# Editing an antibody against NrdH-redoxin

The starting design is an antibody Fv whose heavy and light variable domains sit side by side on the target, an archaeal NrdH-redoxin. All the structures and binding changes described here are computed, and none has been confirmed by measurement.

Target: MKILLYASPSDPWSDKAAKWLKKNKVEFEYLDVMDNHKLWIEVISKSNQLSTPVFDIDGKILVGFDEAQLSAVLT

Starting design: VH: QVQLLQSGAELVRPGASVTLSCKASGYDIAKHFMHWVKQTPVRGLDWIGAFYQEEDFTASNQKVKGRAILTADKSSSTAYMELRSLTSEDSAVYYCTRGFLDFESAVWGTGTTVTVSS VL: DVLMTQTPLSLPVSLGGQASISCRSSQSVLFTPGASLLEWYLQKPGQSPKLLIYKASNRASGVPDRFSGSGSGTDFTLKISRVETEDLGVYYCFQNQILPFTFGGGTKLEIK

Modelled complex:
């Protein structure tokens, strides 16, 4: 399972998302959109919007951090 | 100082194509989004799309997808919008404007009037 | 598409008075906490739109402090104190958070 987290370091929801994945021992790649214009374009292309966090879970895109939704996808 | 100078008025027939230009000065157009906006009295302002040259990235409104082609030429510092298969509904003023990631520095072009008439 | 609803459509005011314009989005336009991707523009007759406010509450360069923006997420307000003749025109809100980016229908500010 390949998990990408598009995040902004100053965003409390991005921080909550990363912490939740770590707490649940889920391996993921943290992608800081504030440092790289290419990551912005990836977020737009995958999610059609600019907010963070955005999850890419084996190609399935989730916008925002919702524990119930995220748990449902990871099972 | 950032300026966007748009090409002059266009009178075209239905079914034709038109290419509008937007010459930028004062910055590197390849590193900023360039947006195009349509204005009519009835519908007001409509976002058409955006182009980011350094990554060769286009985002466009579904309403004009396939008819509007957004490009830029860094060497001439000019952005272009080609609009194909024109109808009378394409008669409007078209603006170029610099990009959303520049939040506090949006600059608008002077506008180009396109009139589609048989 | 995110529907941007402006009220009122026409706003008559007295010179020196106050104006308040509402913009509501059908979906949240938050970018990060404390930053919504919501802009306000003024278009004077015969001119291009001019940016007044970005990220809901930040005045663009050269914009007088009698213009103020507020709101977050889905509800936004532009307030104009001490209205002057150069403030007359059509005001648009614009969200640039969710594609396609969308404008409000406009609010015409005019003298009573």

Binder residues carry H: for the heavy chain or L: for the light chain, while target residues have no prefix. Numbering runs sequentially along each chain.

The heavy chain covers a target helix. In CDR-H2, H:Tyr52 meets His37, and together with H:Glu55 and H:Phe57 it surrounds Ile41. H:Leu101 of CDR-H3 rests on Trp40. On the light chain, CDR-L3 follows the target loop from Asn48 to Ser51, while CDR-L1 reaches Trp40, Leu50, Asp11 and Pro12.

Each mutant is made from, and compared with, the best design so far: the baseline.

## 1. H:Tyr52Gly

H:Tyr52 hydrogen-bonds to His37 and packs against both His37 and Ile41. True or false: with H:Tyr52Gly, the binder is predicted to bind less well than the baseline.

Result: True, it is predicted to bind less well, and the baseline stays.

The mutant has no reliable pose. Glycine removes both the ring and its hydroxyl, so the loss of packing and hydrogen bonding is a likely cause, perhaps along with a floppier loop.

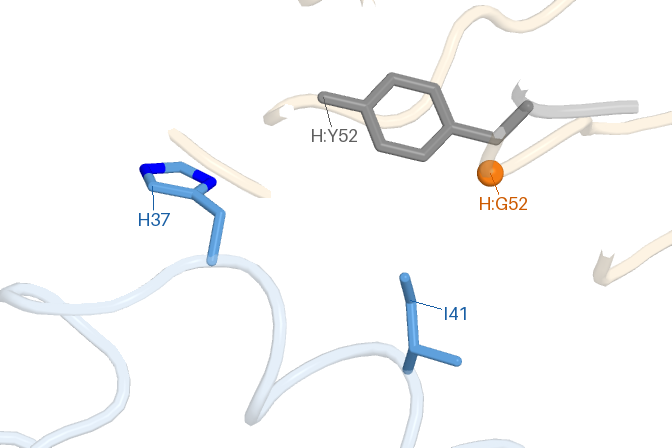
H:Tyr52Gly beside His37 and Ile41, with the old side chain in gray, the new residue in orange and target residues in blue. Dashes in these pictures mark polar contacts in a single prediction; the description keeps to bonds found in a majority of the models.

## 2. H:Phe57Glu

H:Phe57 lies against Ile41 and Ile44, one helical turn apart. Suppose H:Phe57Glu were present. Would the model make this a poorer binder?

Result: Yes, a poorer one by prediction, so the edit is dropped.

No dependable placement emerges. Two isoleucines offer a carboxylate nothing to pair with, and glutamate probably covers them less well than the ring does.

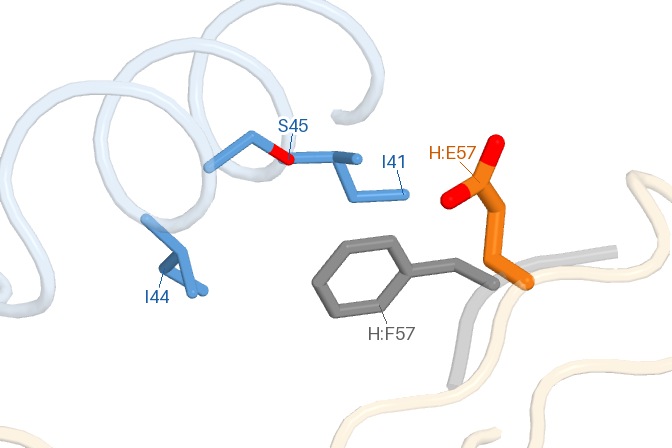
H:Phe57Glu laid onto the baseline pose, with Ile41, Ile44 and Ser45.

## 3. H:Phe57Met

Consider H:Phe57Met, which swaps the same ring over Ile41 and Ile44 for a flexible, nonpolar chain. Does it raise, lower or preserve predicted binding?

Result: It lowers predicted binding, and H:Phe57 stays.

Again the pose is uncertain. Being hydrophobic is apparently not enough here, which suggests that the ring's broad, rigid shape matters.

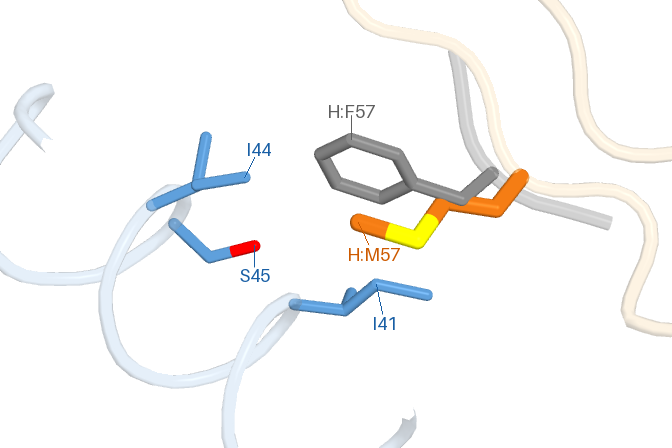
H:Phe57Met laid onto the baseline pose, with Ile41, Ile44 and Ser45.

## 4. H:Glu55Tyr

H:Glu55 packs against Ile41 from the same CDR-H2 loop. Would H:Glu55Tyr be expected to help or hurt the interaction?

Result: It is predicted to help greatly, and this mutant becomes the baseline.

H:Tyr55 keeps the Ile41 contact and adds Lys38. The likely advantage is a ring that can cover both the isoleucine and the lysine's hydrocarbon stem, without holding a charge against a nonpolar surface.

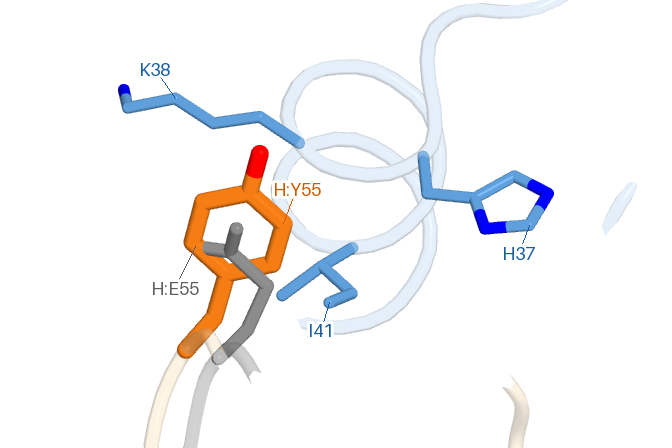
H:Glu55Tyr with His37, Lys38 and Ile41.

## 5. H:Phe103Trp and L:Gln97Asn

H:Phe103, in CDR-H3, has no consistent target contact. In the current baseline, L:Gln97 of CDR-L3 hydrogen-bonds to Gln49, packs on Leu50 and pairs backbone to backbone with it. Is the H:Phe103Trp, L:Gln97Asn mutant a weaker or stronger partner in the model?

Result: Stronger, the prediction suggests, and both edits join the baseline.

H:Trp103 reaches Trp40. L:Asn97 keeps the backbone pairing, and trades the Gln49 bond and Leu50 packing for hydrogen bonds to Ser51 and the Leu50 backbone. Elsewhere, H:Phe33 meets His37, the L:Leu30 backbone bonds to Ser51, and L:Phe31 leaves Ser51 and gains Val33. The larger ring may fill a gap while the shorter amide fits the loop better, but neither edit can be credited separately.

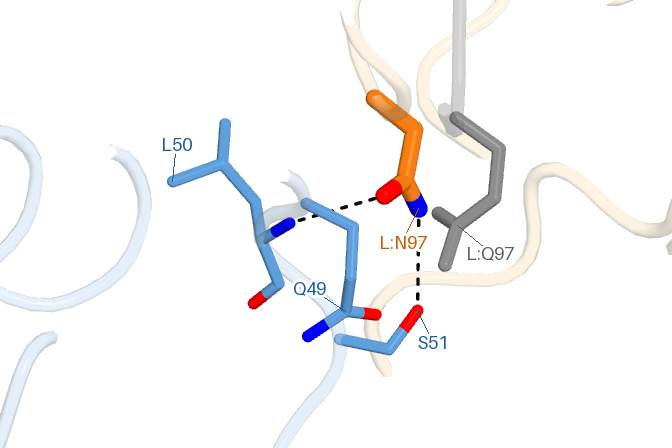
L:Gln97Asn with Gln49, Leu50 and Ser51.

## 6. L:Leu99Ile

L:Leu99, in CDR-L3, packs on Ile44 and Asn48 and hydrogen-bonds to Asn48 through its backbone. What is your verdict on L:Leu99Ile: a help, a hindrance or neither for predicted binding?

Result: A predicted hindrance, so leucine is retained.

L:Ile99 makes the same contacts, so these do not explain the drop. Farther away, H:Phe33 loses His37, L:Phe31 loses Val33, and L:Pro33 exchanges Asp11 for Trp13. Branching closer to the backbone may nudge the whole fit.

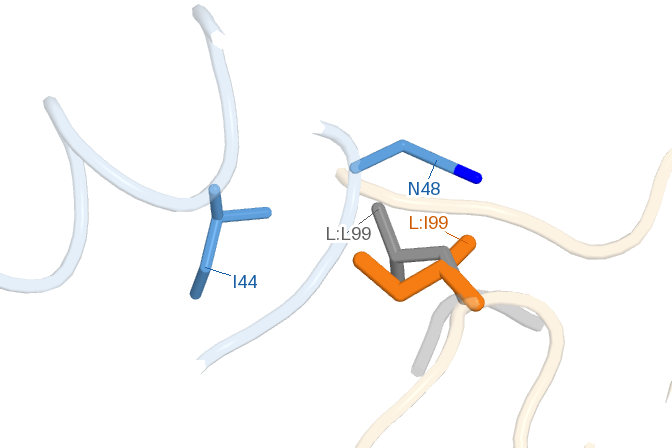
L:Leu99Ile with Ile44 and Asn48.

## 7. H:Tyr52Leu and H:Tyr55Arg

H:Tyr52 engages His37 and Ile41, while H:Tyr55 covers Lys38 and Ile41. True or false: with H:Tyr52Leu and H:Tyr55Arg, predicted binding falls below the baseline.

Result: True, predicted binding falls far below, and neither edit is kept.

The model finds no convincing pose. Leucine cannot replace the hydrogen bond to His37, and arginine brings positive charge near Lys38. Either could contribute, as could losing both rings over Ile41.

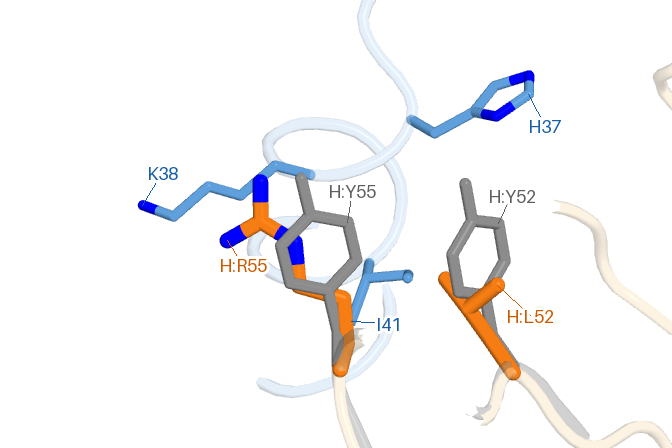
H:Tyr52Leu and H:Tyr55Arg laid onto the baseline pose, with His37, Lys38 and Ile41.

## 8. H:Phe57Ile

H:Phe57 still spans Ile41 and Ile44. Suppose H:Phe57Ile were present. Would the binder be expected to become poorer?

Result: Yes, much poorer by prediction, and the baseline holds.

The binder adopts a different pose, with H:Ile57 against Trp40. As with methionine, a nonpolar side chain without a ring seems unable to maintain the original fit.

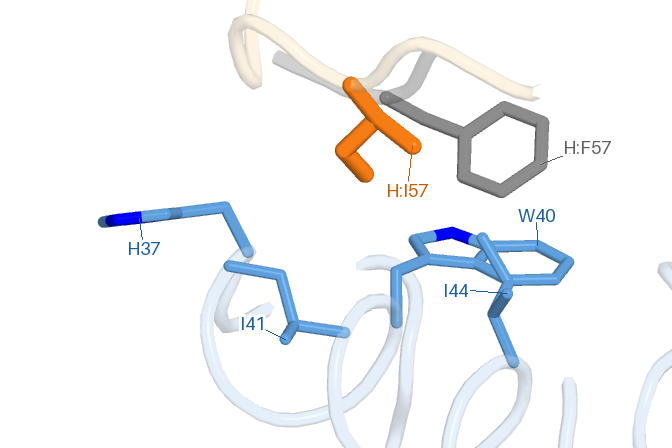
H:Phe57Ile with His37, Trp40, Ile41 and Ile44, the earlier binder laid onto the mutant's pose.

## 9. H:Tyr52Lys and H:Asp102Gly

H:Tyr52 bonds to His37 and packs on it and Ile41, whereas H:Asp102 of CDR-H3 only grazes His37. Consider H:Tyr52Lys with H:Asp102Gly. Does the pair raise, lower or preserve modelled binding?

Result: It lowers modelled binding sharply, and both edits are discarded.

The placement becomes unreliable. Losing the tyrosine is a plausible cause, since H:Tyr52Gly alone also does harm, though the new glycine may loosen CDR-H3 as well.

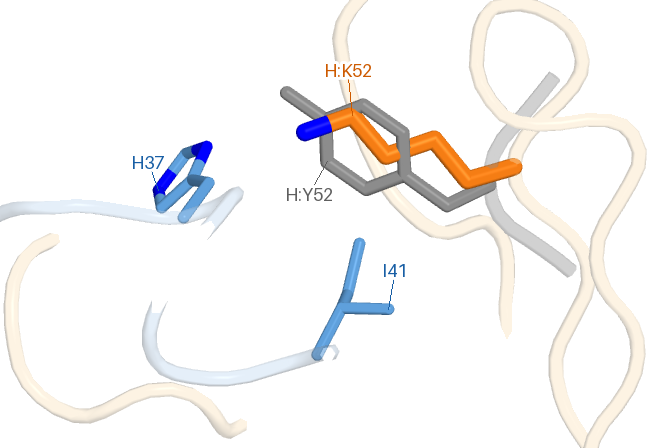
H:Tyr52Lys laid onto the baseline pose, with His37 and Ile41.

## 10. L:Val29Leu, L:Phe31Met and L:Leu37Phe

All three positions lie in CDR-L1. L:Val29 has no lasting target contact, L:Phe31 packs on Val33, Met34 and Leu50, and L:Leu37 touches Leu50. Would L:Val29Leu, L:Phe31Met and L:Leu37Phe together help or hurt in the model?

Result: They are predicted to help, and all three enter the baseline.

L:Leu29 brushes Ser51, L:Met31 keeps only Met34, and L:Phe37 packs on Leu50. New hydrogen bonds link H:Asp102 to His37 and L:Asn97 to the Ser51 backbone. Meanwhile, packing is lost between L:Pro33 and Asp11, L:Ile98 and Gln49, and L:Leu99 and Asn48. Redistributing bulk around Leu50 may seat the binder better, though the individual contributions are unknown.

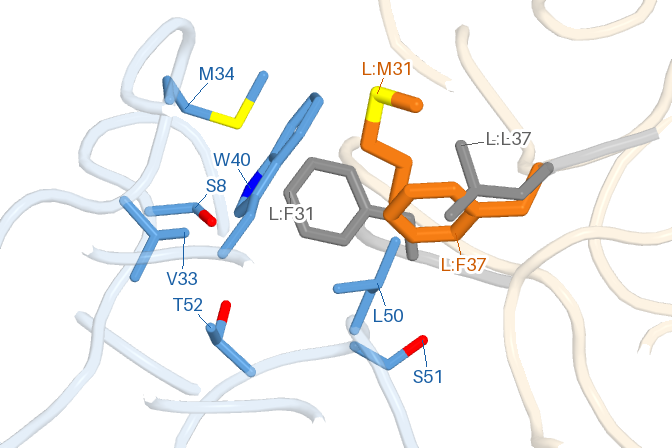
L:Phe31Met and L:Leu37Phe with Ser8, Val33, Met34, Trp40, Leu50, Ser51 and Thr52.

## 11. H:Glu104Asp and L:Ala35Ser

Neither H:Glu104 in CDR-H3 nor L:Ala35 in CDR-L1 touches the target consistently. Is the H:Glu104Asp, L:Ala35Ser mutant predicted to be a weaker or stronger partner?

Result: Apparently neither. Predicted binding is about the same, and the baseline is unchanged.

The new residues also stay off the target, which probably explains the lack of effect. The bond from H:Asp102 to His37 disappears without an evident cost.

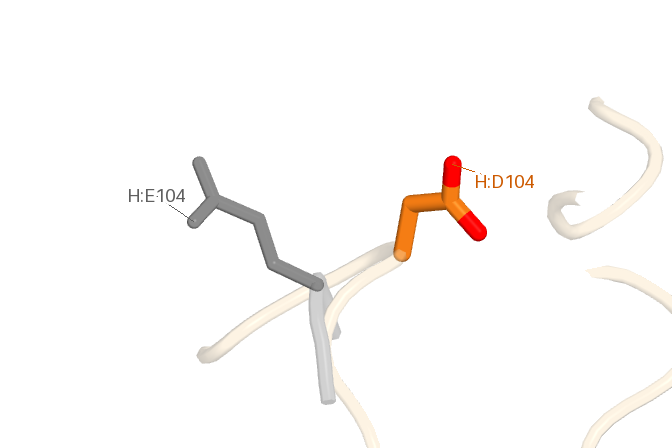
H:Glu104Asp, with no target residue close enough to draw.

## 12. H:Glu104Asp

Now only H:Glu104, which makes no regular target contact, is shortened. How would you judge H:Glu104Asp alone: a help, a hindrance or neither for computed binding?

Result: Neither, really, according to the prediction, so glutamate stays.

H:Asp104 remains clear of the target, and H:Asp102 again loses its bond to His37. That bond seems dispensable, and comparison with the previous mutant suggests L:Ala35Ser matters little too.

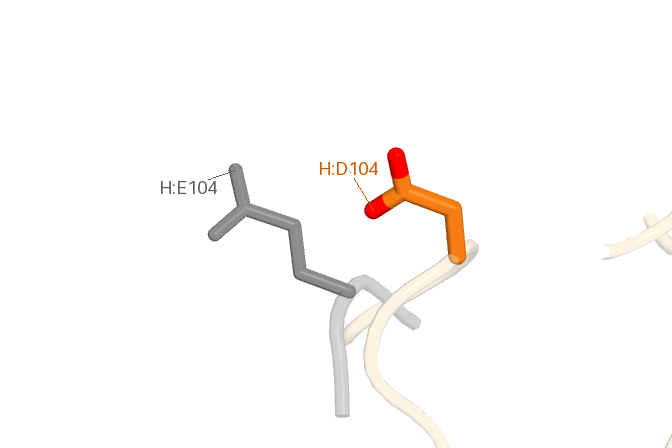
H:Glu104Asp as a single edit, with no target residue within drawing range.

## 13. H:Tyr55Ser and L:Met31Val

H:Tyr55 rests on Lys38 and Ile41, and L:Met31 on Met34. True or false: with H:Tyr55Ser and L:Met31Val, the binder is expected to bind less well than the baseline.

Result: True, it is expected to bind far less well, and the pair is rejected.

No trustworthy pose results. Both replacements are shorter and may fall short of their partners. The earlier gain from H:Tyr55 makes its removal a suspect, but valine could share the blame.

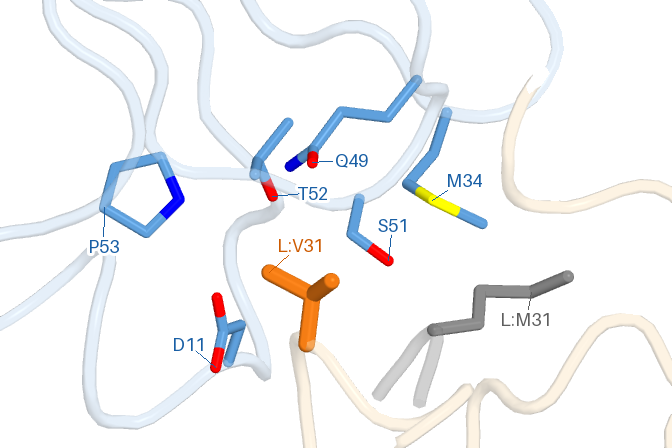
L:Met31Val laid onto the baseline pose, with Asp11, Met34, Gln49, Ser51, Thr52 and Pro53.

## 14. H:Phe57His and L:Pro33Leu

H:Phe57 covers Ile41 and Ile44, while L:Pro33 of CDR-L1 packs on Pro12. Suppose H:Phe57His and L:Pro33Leu were present. Would predicted binding be poorer?

Result: Yes, far poorer in the model, so the baseline stands.

The binder cannot be placed with confidence. Histidine has a ring, but a smaller, more polar one that probably suits the isoleucines less well. Replacing proline may also reshape CDR-L1, and the two effects cannot be separated.

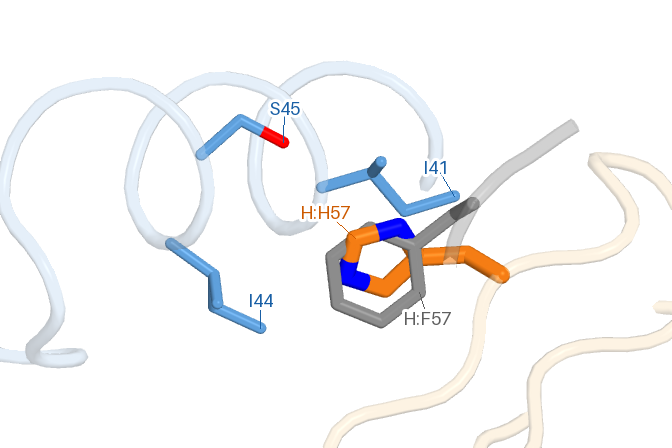
H:Phe57His with Ile41, Ile44 and Ser45.

## 15. L:Leu30Gln, L:Phe37Gln and L:Leu99Arg

L:Leu30 bonds to Ser51 through its backbone, and L:Phe37 packs on Leu50. L:Leu99 touches Ile44, and its backbone bonds to Asn48. Consider L:Leu30Gln, L:Phe37Gln and L:Leu99Arg together. Do they raise, lower or preserve predicted binding?

Result: They lower predicted binding greatly, and none is carried forward.

The pose is again unresolved. The backbone bonds could in principle survive, so a likelier problem is placing polar or charged groups against Leu50 and Ile44. No single edit is isolated.

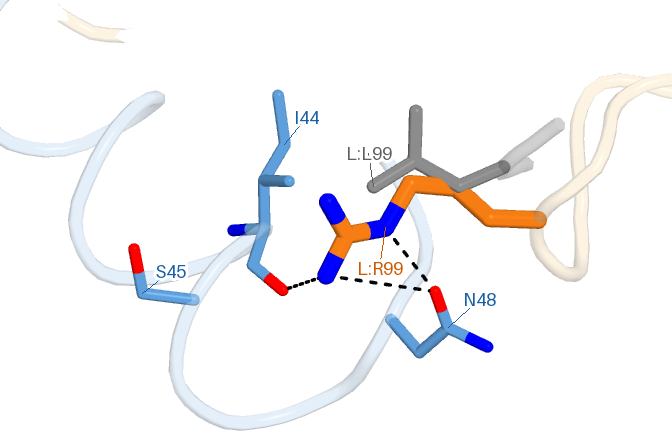
L:Leu99Arg with Ile44, Ser45 and Asn48.

## The final design

The best design overall is mutant 10, which carries H:Glu55Tyr, H:Phe103Trp, L:Val29Leu, L:Phe31Met, L:Leu37Phe and L:Gln97Asn. It is predicted to bind far better than the start, with a confidently modelled interface.

Final design: VH: QVQLLQSGAELVRPGASVTLSCKASGYDIAKHFMHWVKQTPVRGLDWIGAFYQEYDFTASNQKVKGRAILTADKSSSTAYMELRSLTSEDSAVYYCTRGFLDWESAVWGTGTTVTVSS VL: DVLMTQTPLSLPVSLGGQASISCRSSQSLLMTPGASFLEWYLQKPGQSPKLLIYKASNRASGVPDRFSGSGSGTDFTLKISRVETEDLGVYYCFQNNILPFTFGGGTKLEIK

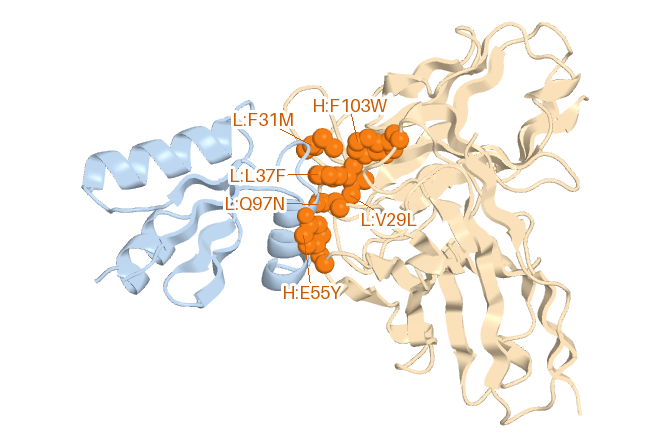
The final complex, with the target in pale blue, the binder in pale orange and side chains that differ from the start as orange spheres.

## What this target wants

The predictions favor aromatic cover for the helix from His37 to Ile44. The clearest evidence is in CDR-H2: H:Tyr52 for packing and hydrogen bonding at His37, H:Tyr55 across Lys38 and Ile41, and H:Phe57 over Ile41 and Ile44. H:Phe33 adds cover on His37 and Ile41, while H:Leu101 and H:Trp103 meet Trp40.

Along the loop from Asn48 to Ser51, the favored design combines hydrogen bonds with nonpolar packing. The short amide of L:Asn97 and the backbones of L:Leu30 and L:Leu99 supply the bonds. L:Phe37 and H:Phe100 cover Leu50, while L:Leu99 and L:Phe101 touch Ile44, and L:Met31 reaches Met34. Support for the new residues at H:103, L:31, L:37 and L:97 comes only from combined edits.

The predictions argue against giving up the CDR-H2 rings, putting polar or charged side chains on the target's isoleucines and Leu50, and assuming that similar hydrophobic residues are interchangeable at H:57 or L:99. Conservative edits away from the target, at H:104 and L:35, make little predicted difference.